# Fitting a nanobody to a STAS/SEC14 domain, one side chain at a time

The chemical problem at this site is that greasy and charged groups sit close together. Helices expose proline, leucine and methionine, while neighbouring loops present arginine, glutamate and bare backbone. A binder has to cover the nonpolar surface without burying polar groups that have no partner.

The target is a STAS/SEC14 domain-containing protein from Cytophagales, possibly just one domain of it, and the binder is a 117-residue nanobody. All structures and binding effects here are computed, and only experiments could confirm them.

Target sequence: MSILASFPTLVLHLHSGPSPALETEWLGFTGSKDFRRYLTAALELARQHRVRGWIANDQLLGAVRPTDLRWVAEHVLPTLAELGVVRFARLEAQETLNRMLIGHMYQNVTPALPLQEQSFADLTSARTWATELASPFTA

Starting nanobody: QVQLQESGGGLVQPGGSLRLSCAASGSIFDLDVMGWYRQAPGKQRELVAAILEEGFTIYADSVKGRFTISRDNAKNTVYLQMNSLKPEDTAVYYCTANGSDDSPTYWGQGTQVTVSS

Here is the predicted structure of the unmutated complex.
């Protein structure tokens, strides 16, 4: 695991494995401009490193705006699918309103995308799952 | 800067109803999310309900089916209709709002709700 970028409220990690993964480790409240800038940088790094997994660590993510969640749904998630991400692991936000808003967005969007989304209670399990090769006969 | 003013709290018997109101004033631009949190003595503050500008609603499991949140965007006011009240609903209820800017959450001063026989 290596750090690819570090912003005031987001650290981006690269995880090695049969399917490399990018992890977004949110550290607190992030205003809309920086939220979108940081995720745009993360998408470019995911493309450059040809990642196949994504780990959204939202445990410490501060309040998010519904308009930013709509942007994630309409831009970020489809872009991840287009660049070849097949496993999308997430750790839920600890803050209740964030957790419920973010969860609602995923439930409305991920059925339409060619990626597997899964929630995890612990970071080790999320990292392991996101870096495994997917196998049809181990479903 | 936004100020939030709650009203409608009070004492009610179990099974009764109350309606809370919260009016936002000040330098209001867009209030993306308005909502209610509550805190009982000795407990952590918890989400009760939230409502987005476009009308999508969120409820805590403990109040779902009994409480209804609504908002009047023209008046920048959020309401919480509380039906079938139980003693465990006793708490200070705080109005909250989040703007579309980078400001943190705004909080009201709270209104006491007491459910007692």
């Amino acid at each position: 695991m290596s750090i690819l970028a570090s912003f005031p409220t987001l650290v981006l990690h690269l995880h090695s494995g049969p399917s490399p993964a990018l992890e977004t480790e949110w550290l607190g409240f992030t205003g809309s401009k920086d939220f979108r800038r940081y995720l745009t940088a993360a998408l470019e790094l995911a493309r450059q490193h040809r990642v196949r997994g994504w780990i959204a660590n939202d445990q410490l993510l501060g309040a998010v705006r519904p308009t930013d969640l709509r942007w994630v749904a309409e831009h970020v998630l489809p872009t991840l699918a287009e660049l070849g991400v097949v496993r999308f692991a997430r750790l839920e936000a600890q803050e209740t309103l964030n957790r419920m808003l973010i969860g609602h967005m995923y439930q409305n969007v991920t059925p339409a995308l060619p990626l597997q989304e899964q929630s995890f209670a612990d970071l080790t399990s999320a990292r392991t799952w996101a870096t495994e090769l997917a196998s049809p006969f181990t479903a | 800067q936004v100020q939030l003013q709650e009203s409608g709290g009070g004492l009610v018997q179990p099974g009764g109803s109350l309606r809370l109101s919260c009016a936002a004033s000040g330098s209001i631009f867009d209030l993306d999310v308005m909502g209610w949190y509550r805190q009982a003595p000795g407990k952590q503050r918890e989400l009760v309900a939230a409502i987005l500008e476009e009308g999508f609603t969120i409820y805590a499991d403990s109040v779902k089916g009994r409480f209804t949140i609504s908002r009047d965007n023209a008046k920048n006011t959020v309401y919480l209709q509380m039906n079938s009240l139980k003693p465990e609903d006793t708490a200070v209820y705080y109005c909250t709002a989040n703007g579309s800017d980078d400001s943190p959450t705004y909080w009201g001063q709270g209104t006491q709700v007491t459910v007692s026989s």

Numbering runs sequentially along each chain rather than following an antibody scheme. Each round mutates the template, meaning the best design so far.

## Round 1: Ser100 to Tyr

The binder's Ser100, in CDR3, hydrogen bonds through its backbone to the target's Arg65. With tyrosine here, computed binding goes down, and the complex has no reliable pose. Tyrosine has the same backbone atoms, so its bulk may be what disturbs the loop.

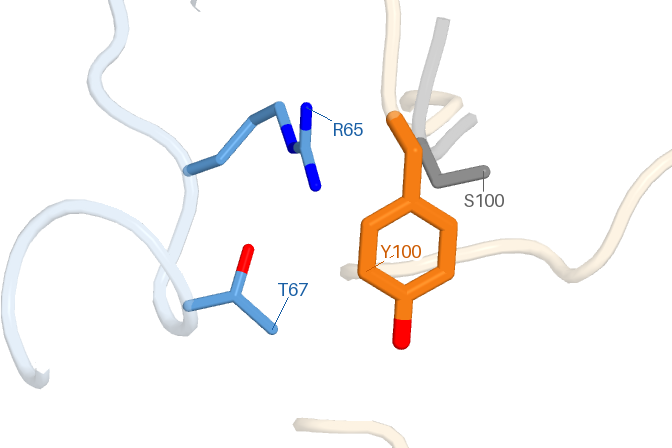
Ser100 to Tyr near the target's Arg65 and Thr67, with the old side chain gray, the new one orange and target residues blue. The close-ups each come from a single predicted structure, whose polar contacts are dashed; the description keeps to bonds found in a majority of the models.

## Round 2: Asp32 to Arg

In the binder's CDR1, Asp32 rests against the target's Pro66. Arginine is predicted to diminish binding, and its placement is uncertain. A long, positive side chain may be unwelcome so near the target's Arg65.

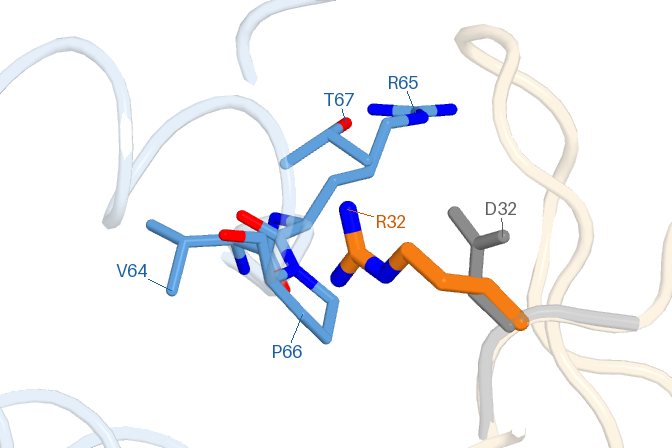
Asp32 to Arg, laid onto the template's pose, with target residues Val64 through Thr67.

## Round 3: Phe56 to Ile

The binder's Phe56, in CDR2, lies against the target's His104. Swapping in isoleucine is expected to reduce affinity. No dependable pose emerges, but a side chain that branches next to the backbone may fit this spot poorly.

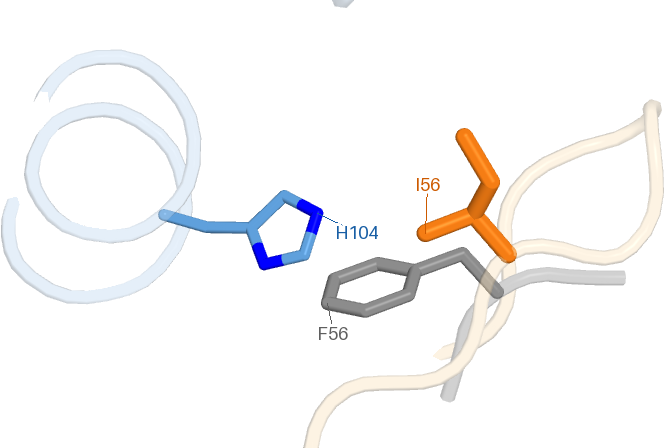
Phe56 to Ile beside the target's His104.

## Round 4: Asp101 to Gln

Asp101 of the binder's CDR3 makes another backbone hydrogen bond to the target's Arg65. Glutamine leaves computed binding about level, so the template stays. It only grazes Arg65, and the bond from the binder's Ser100 disappears too, suggesting that neither bond is essential.

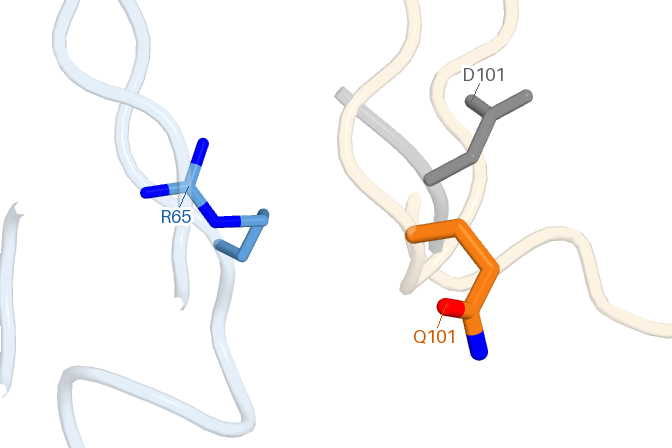
Asp101 to Gln beside the target's Arg65.

## Round 5: Asp102 to Ser

The binder's Asp102, also in CDR3, touches the target's Gly31, hydrogen bonds to the backbone of Ser32 and forms a salt bridge with Arg65. Computed binding goes down with serine, and the docking becomes uncertain. A short, neutral side chain cannot keep the salt bridge, which is a plausible cause.

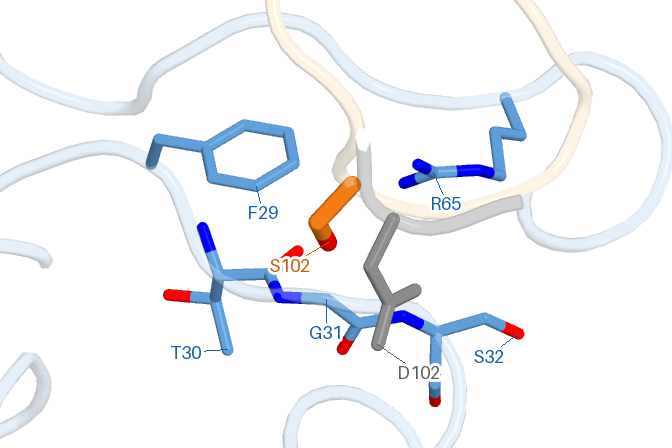
Asp102 to Ser, laid onto the template's pose, with target residues including Gly31, Ser32 and Arg65.

## Round 6: Asp102 to Leu

The same aspartate, with its contacts to the target's Gly31, Ser32 and Arg65, now becomes leucine. This is predicted to diminish binding, again without a trustworthy pose. Since both polar and greasy neutral replacements fall short, the charge probably matters in this template.

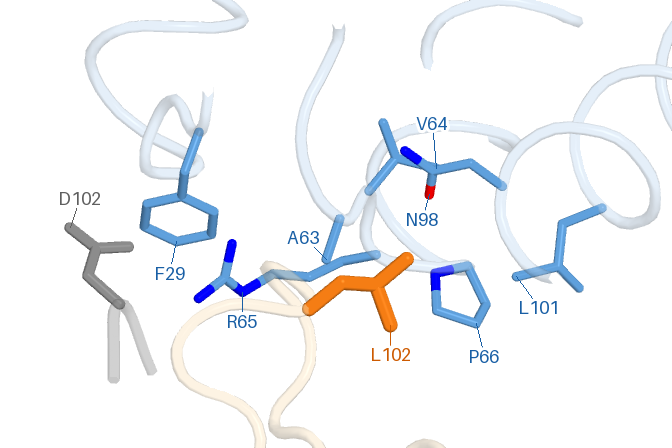
Asp102 to Leu, laid onto the template's pose, with target residues including Phe29, Arg65 and Pro66.

## Round 7: Glu54 to Leu

Glu54 in the binder's CDR2 has no consistent contact with the target. Leucine is expected to reduce affinity, and the binding mode is left unresolved. The contacts don't explain this, though an acid may be useful near the target's Arg70.

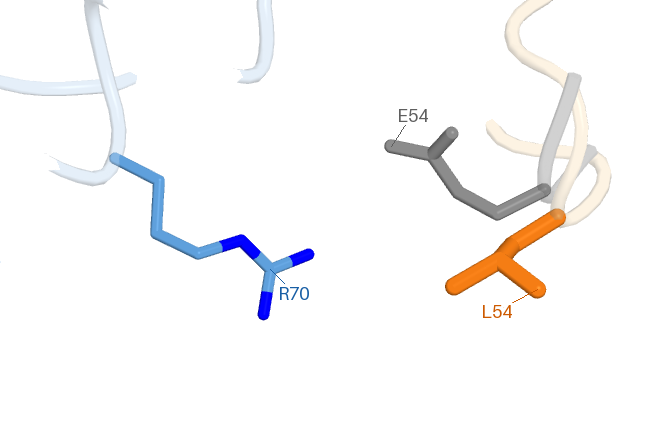
Glu54 to Leu near the target's Arg70.

## Round 8: Ser103 to Asp

Ser103 in the binder's CDR3 just brushes the target's Phe29 and Arg65. With aspartate, computed binding goes up, and this variant becomes the template.

Asp103 only skims Phe29, while the binder's Asp102 loses its contacts with the target's Gly31 and Ser32. No new contact accounts for the gain. Extra negative charge in the vicinity of Arg65 is one possibility.

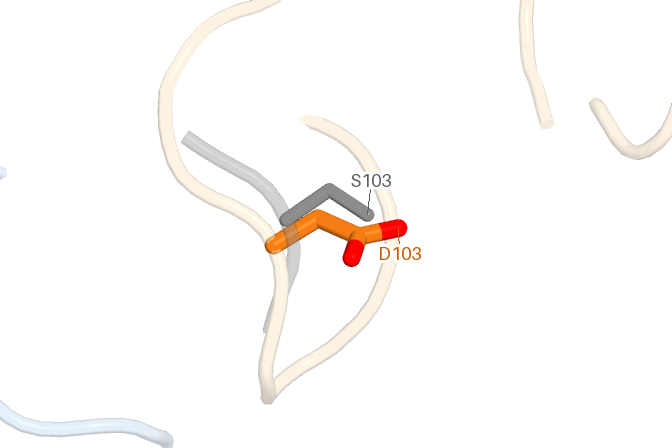
Ser103 to Asp, with no target residue close enough to draw.

## Round 9: Phe56 to Ile

The binder's Phe56 still leans on the target's His104, and isoleucine is now tried in the Asp103 template. Computed binding goes down sharply, with no credible pose. Seeing a loss in both backgrounds strengthens the inference that isoleucine's shape is unsuitable.

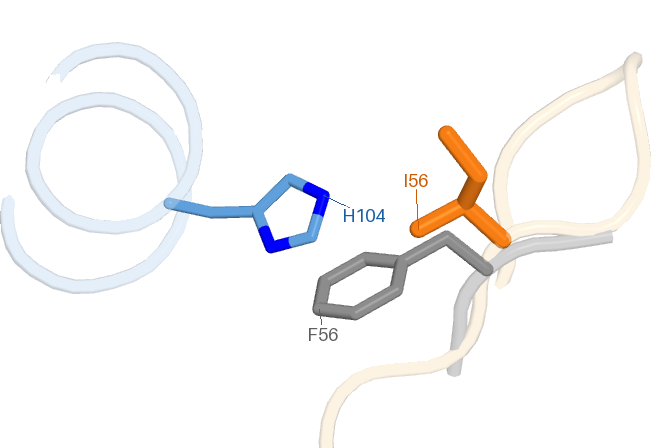
Phe56 to Ile in the Asp103 template, beside the target's His104.

## Round 10: Asp32 to Gln

In this template, the binder's Asp32 touches the target's Pro66 and hydrogen bonds to Thr67. Glutamine is predicted to boost binding and is carried forward.

Gln32 sits against both residues and hydrogen bonds to Thr67's backbone as well as its side chain. Elsewhere, the binder's Asp101 gains contact with the target's Gly31, and the binder's Glu54 loses a salt bridge to Arg70 that it made in the template. Glutamine's amide can both donate and accept hydrogen bonds, and it probably offers extra reach without arginine's charge.

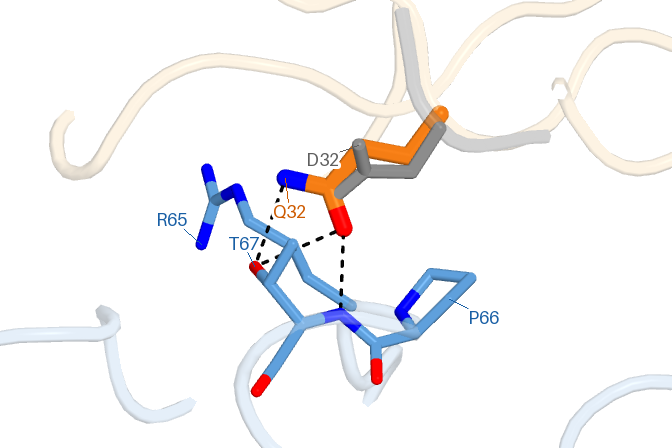
Asp32 to Gln with the target's Arg65, Pro66 and Thr67.

## Round 11: Pro104 to Asn

Pro104 in the binder's CDR3 nestles against the target's Phe29. Asparagine is expected to reduce affinity greatly, and the pose can no longer be trusted. Proline stiffens loops and stacks well on aromatic rings, so the mutation may cost both rigidity and packing.

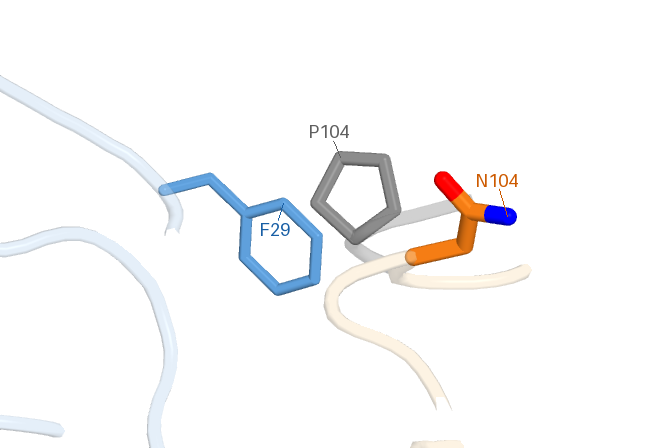
Pro104 to Asn, laid onto the template's pose, beside the target's Phe29.

## Round 12: Ala50 to Pro

The binder's Ala50, at the start of CDR2, contacts the target's Leu97. Proline here is predicted to diminish binding substantially.

It still touches Leu97, but the binder's Ile58 loses the target's Leu101, while the binder's Leu47 picks up Met100. Proline lacks a backbone NH and may distort the strand that supports this hydrophobic patch.

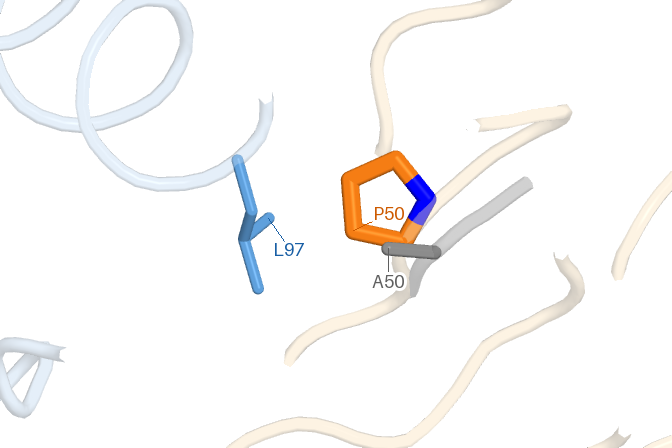
Ala50 to Pro against the target's Leu97.

## Round 13: Asn98 to Arg

The binder's Asn98, in CDR3, makes only glancing contact with the target's Val64, Arg65 and Pro66. Arginine is expected to enhance affinity, and it joins the template.

Arg98 lies against the target's Ala63 and Leu97, forms a salt bridge with Glu95, and hydrogen bonds to the backbone of Val64 and to the target's own Asn98. The binder's Asp101 gives up contacts with the target's Gly31 and Ser32. Arginine seems to suit the mixed chemistry here, with its hydrocarbon stem on nonpolar surface and its charged tip among polar partners.

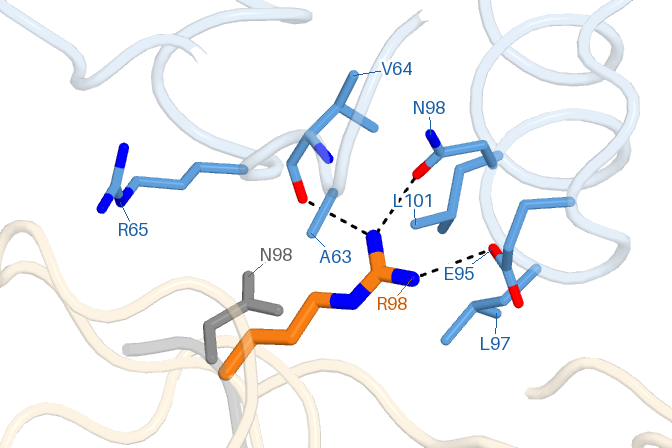
Asn98 to Arg among target residues including Ala63, Val64, Glu95, Leu97 and Asn98.

## Round 14: Glu54 to Asp

The binder's Glu54 now hardly reaches the target's Arg70. Shortening it to aspartate makes little difference to computed binding, and Glu54 stays. Asp54 has no lasting target contact. Together with the leucine result, this suggests that charge or polarity matters more than reach.

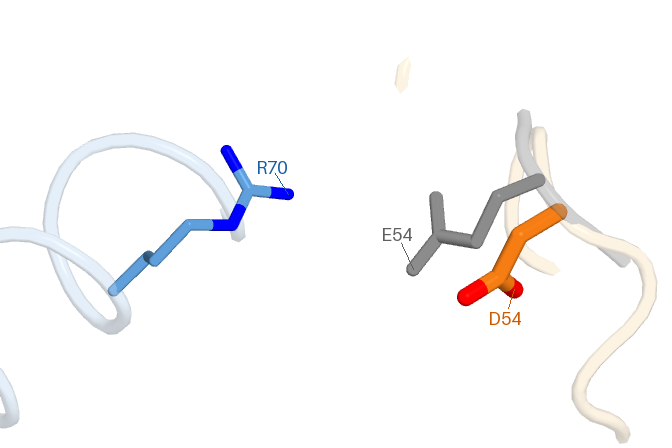
Glu54 to Asp near the target's Arg70.

## Round 15: Tyr59 to Glu

Tyr59 in the binder's CDR2 lightly touches the target's Met100. Predicted affinity holds steady with glutamate, so the template is unchanged. Glu59 is just as marginal, although the binder's Asp103 gains a backbone hydrogen bond to the target's Arg65. Position 59 is probably too peripheral to matter much.

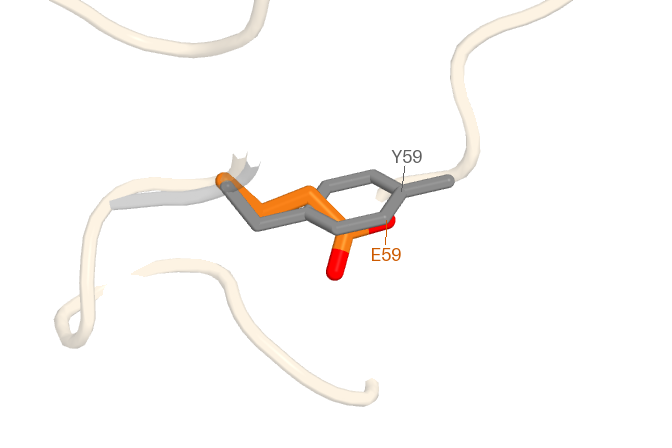
Tyr59 to Glu, with no target residue close enough to draw.

## Round 16: Phe56 to Gln

The binder's Phe56, still against the target's His104, becomes glutamine. Computed binding is about the same, and phenylalanine is kept.

Gln56 makes little contact with His104, but the binder's Glu54 regains its salt bridge to the target's Arg70, which may compensate. A ring appears dispensable in this template. Unlike isoleucine, both phenylalanine and glutamine are unbranched at the first side-chain carbon, which may be why they are tolerated.

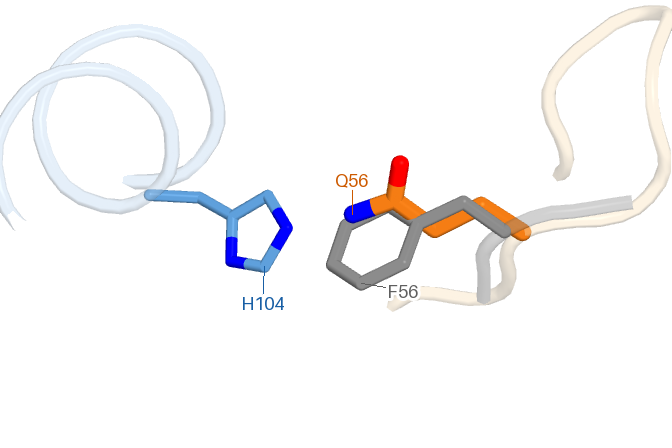
Phe56 to Gln beside the target's His104.

## Round 17: Arg98 to Ala

The binder's Arg98 engages the target's Ala63, Val64, Glu95, Leu97 and Asn98. When it is trimmed to alanine, computed binding goes down steeply.

Ala98 merely brushes the target's Arg65, and a new salt bridge from the binder's Asp101 to Arg65 does not make up the loss. This supports the idea that arginine's own contacts produced the earlier gain.

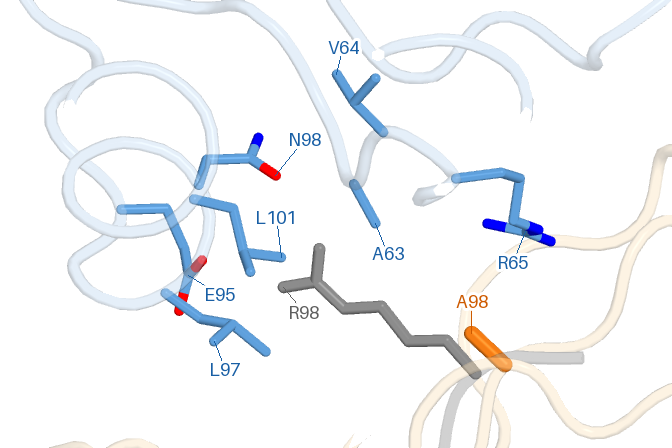
Arg98 to Ala among target residues including Ala63, Val64, Glu95, Leu97 and Asn98.

## The resulting design

The best design is the round 13 template, carrying Ser103 to Asp, Asp32 to Gln and Asn98 to Arg. It is predicted to bind far better than the starting nanobody, and its interface is modelled with confidence.

Final nanobody: QVQLQESGGGLVQPGGSLRLSCAASGSIFDLQVMGWYRQAPGKQRELVAAILEEGFTIYADSVKGRFTISRDNAKNTVYLQMNSLKPEDTAVYYCTARGSDDDPTYWGQGTQVTVSS

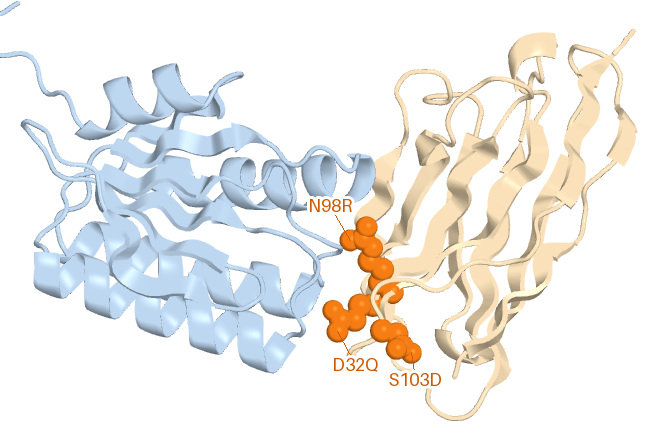
The whole final complex, with the target pale blue, the binder pale orange and the side chains that differ from the start as orange spheres.

## What this target wants from a binder

The predictions favor arginine at binder position 98, long enough to lie along the target's Ala63 and Leu97 and bond with Val64, Glu95 and Asn98. At binder position 32, they favor a neutral amide that covers Pro66 and hydrogen bonds to Thr67.

Nonpolar residues carry much of the remaining interface. The binder's Val33, Leu47, Ala50, Leu52 and Ile58 cover the target's Pro66, Thr96, Leu97, Met100 and Leu101, and the binder's Pro104 meets Phe29. The binder's framework Tyr37 adds a hydrogen bond to Glu95. Of these, only Ala50 and Pro104 were mutated, and both are best kept.

Acids are favored at binder positions 54, 102 and 103, although none makes a firm contact in the final model. Position 56 accepts phenylalanine or glutamine, and positions 59 and 101 each tolerate the one polar swap tried.

The predictions argue against arginine at binder position 32, proline at 50, leucine at 54, isoleucine at 56, alanine at 98, tyrosine at 100, serine or leucine at 102, and asparagine at 104.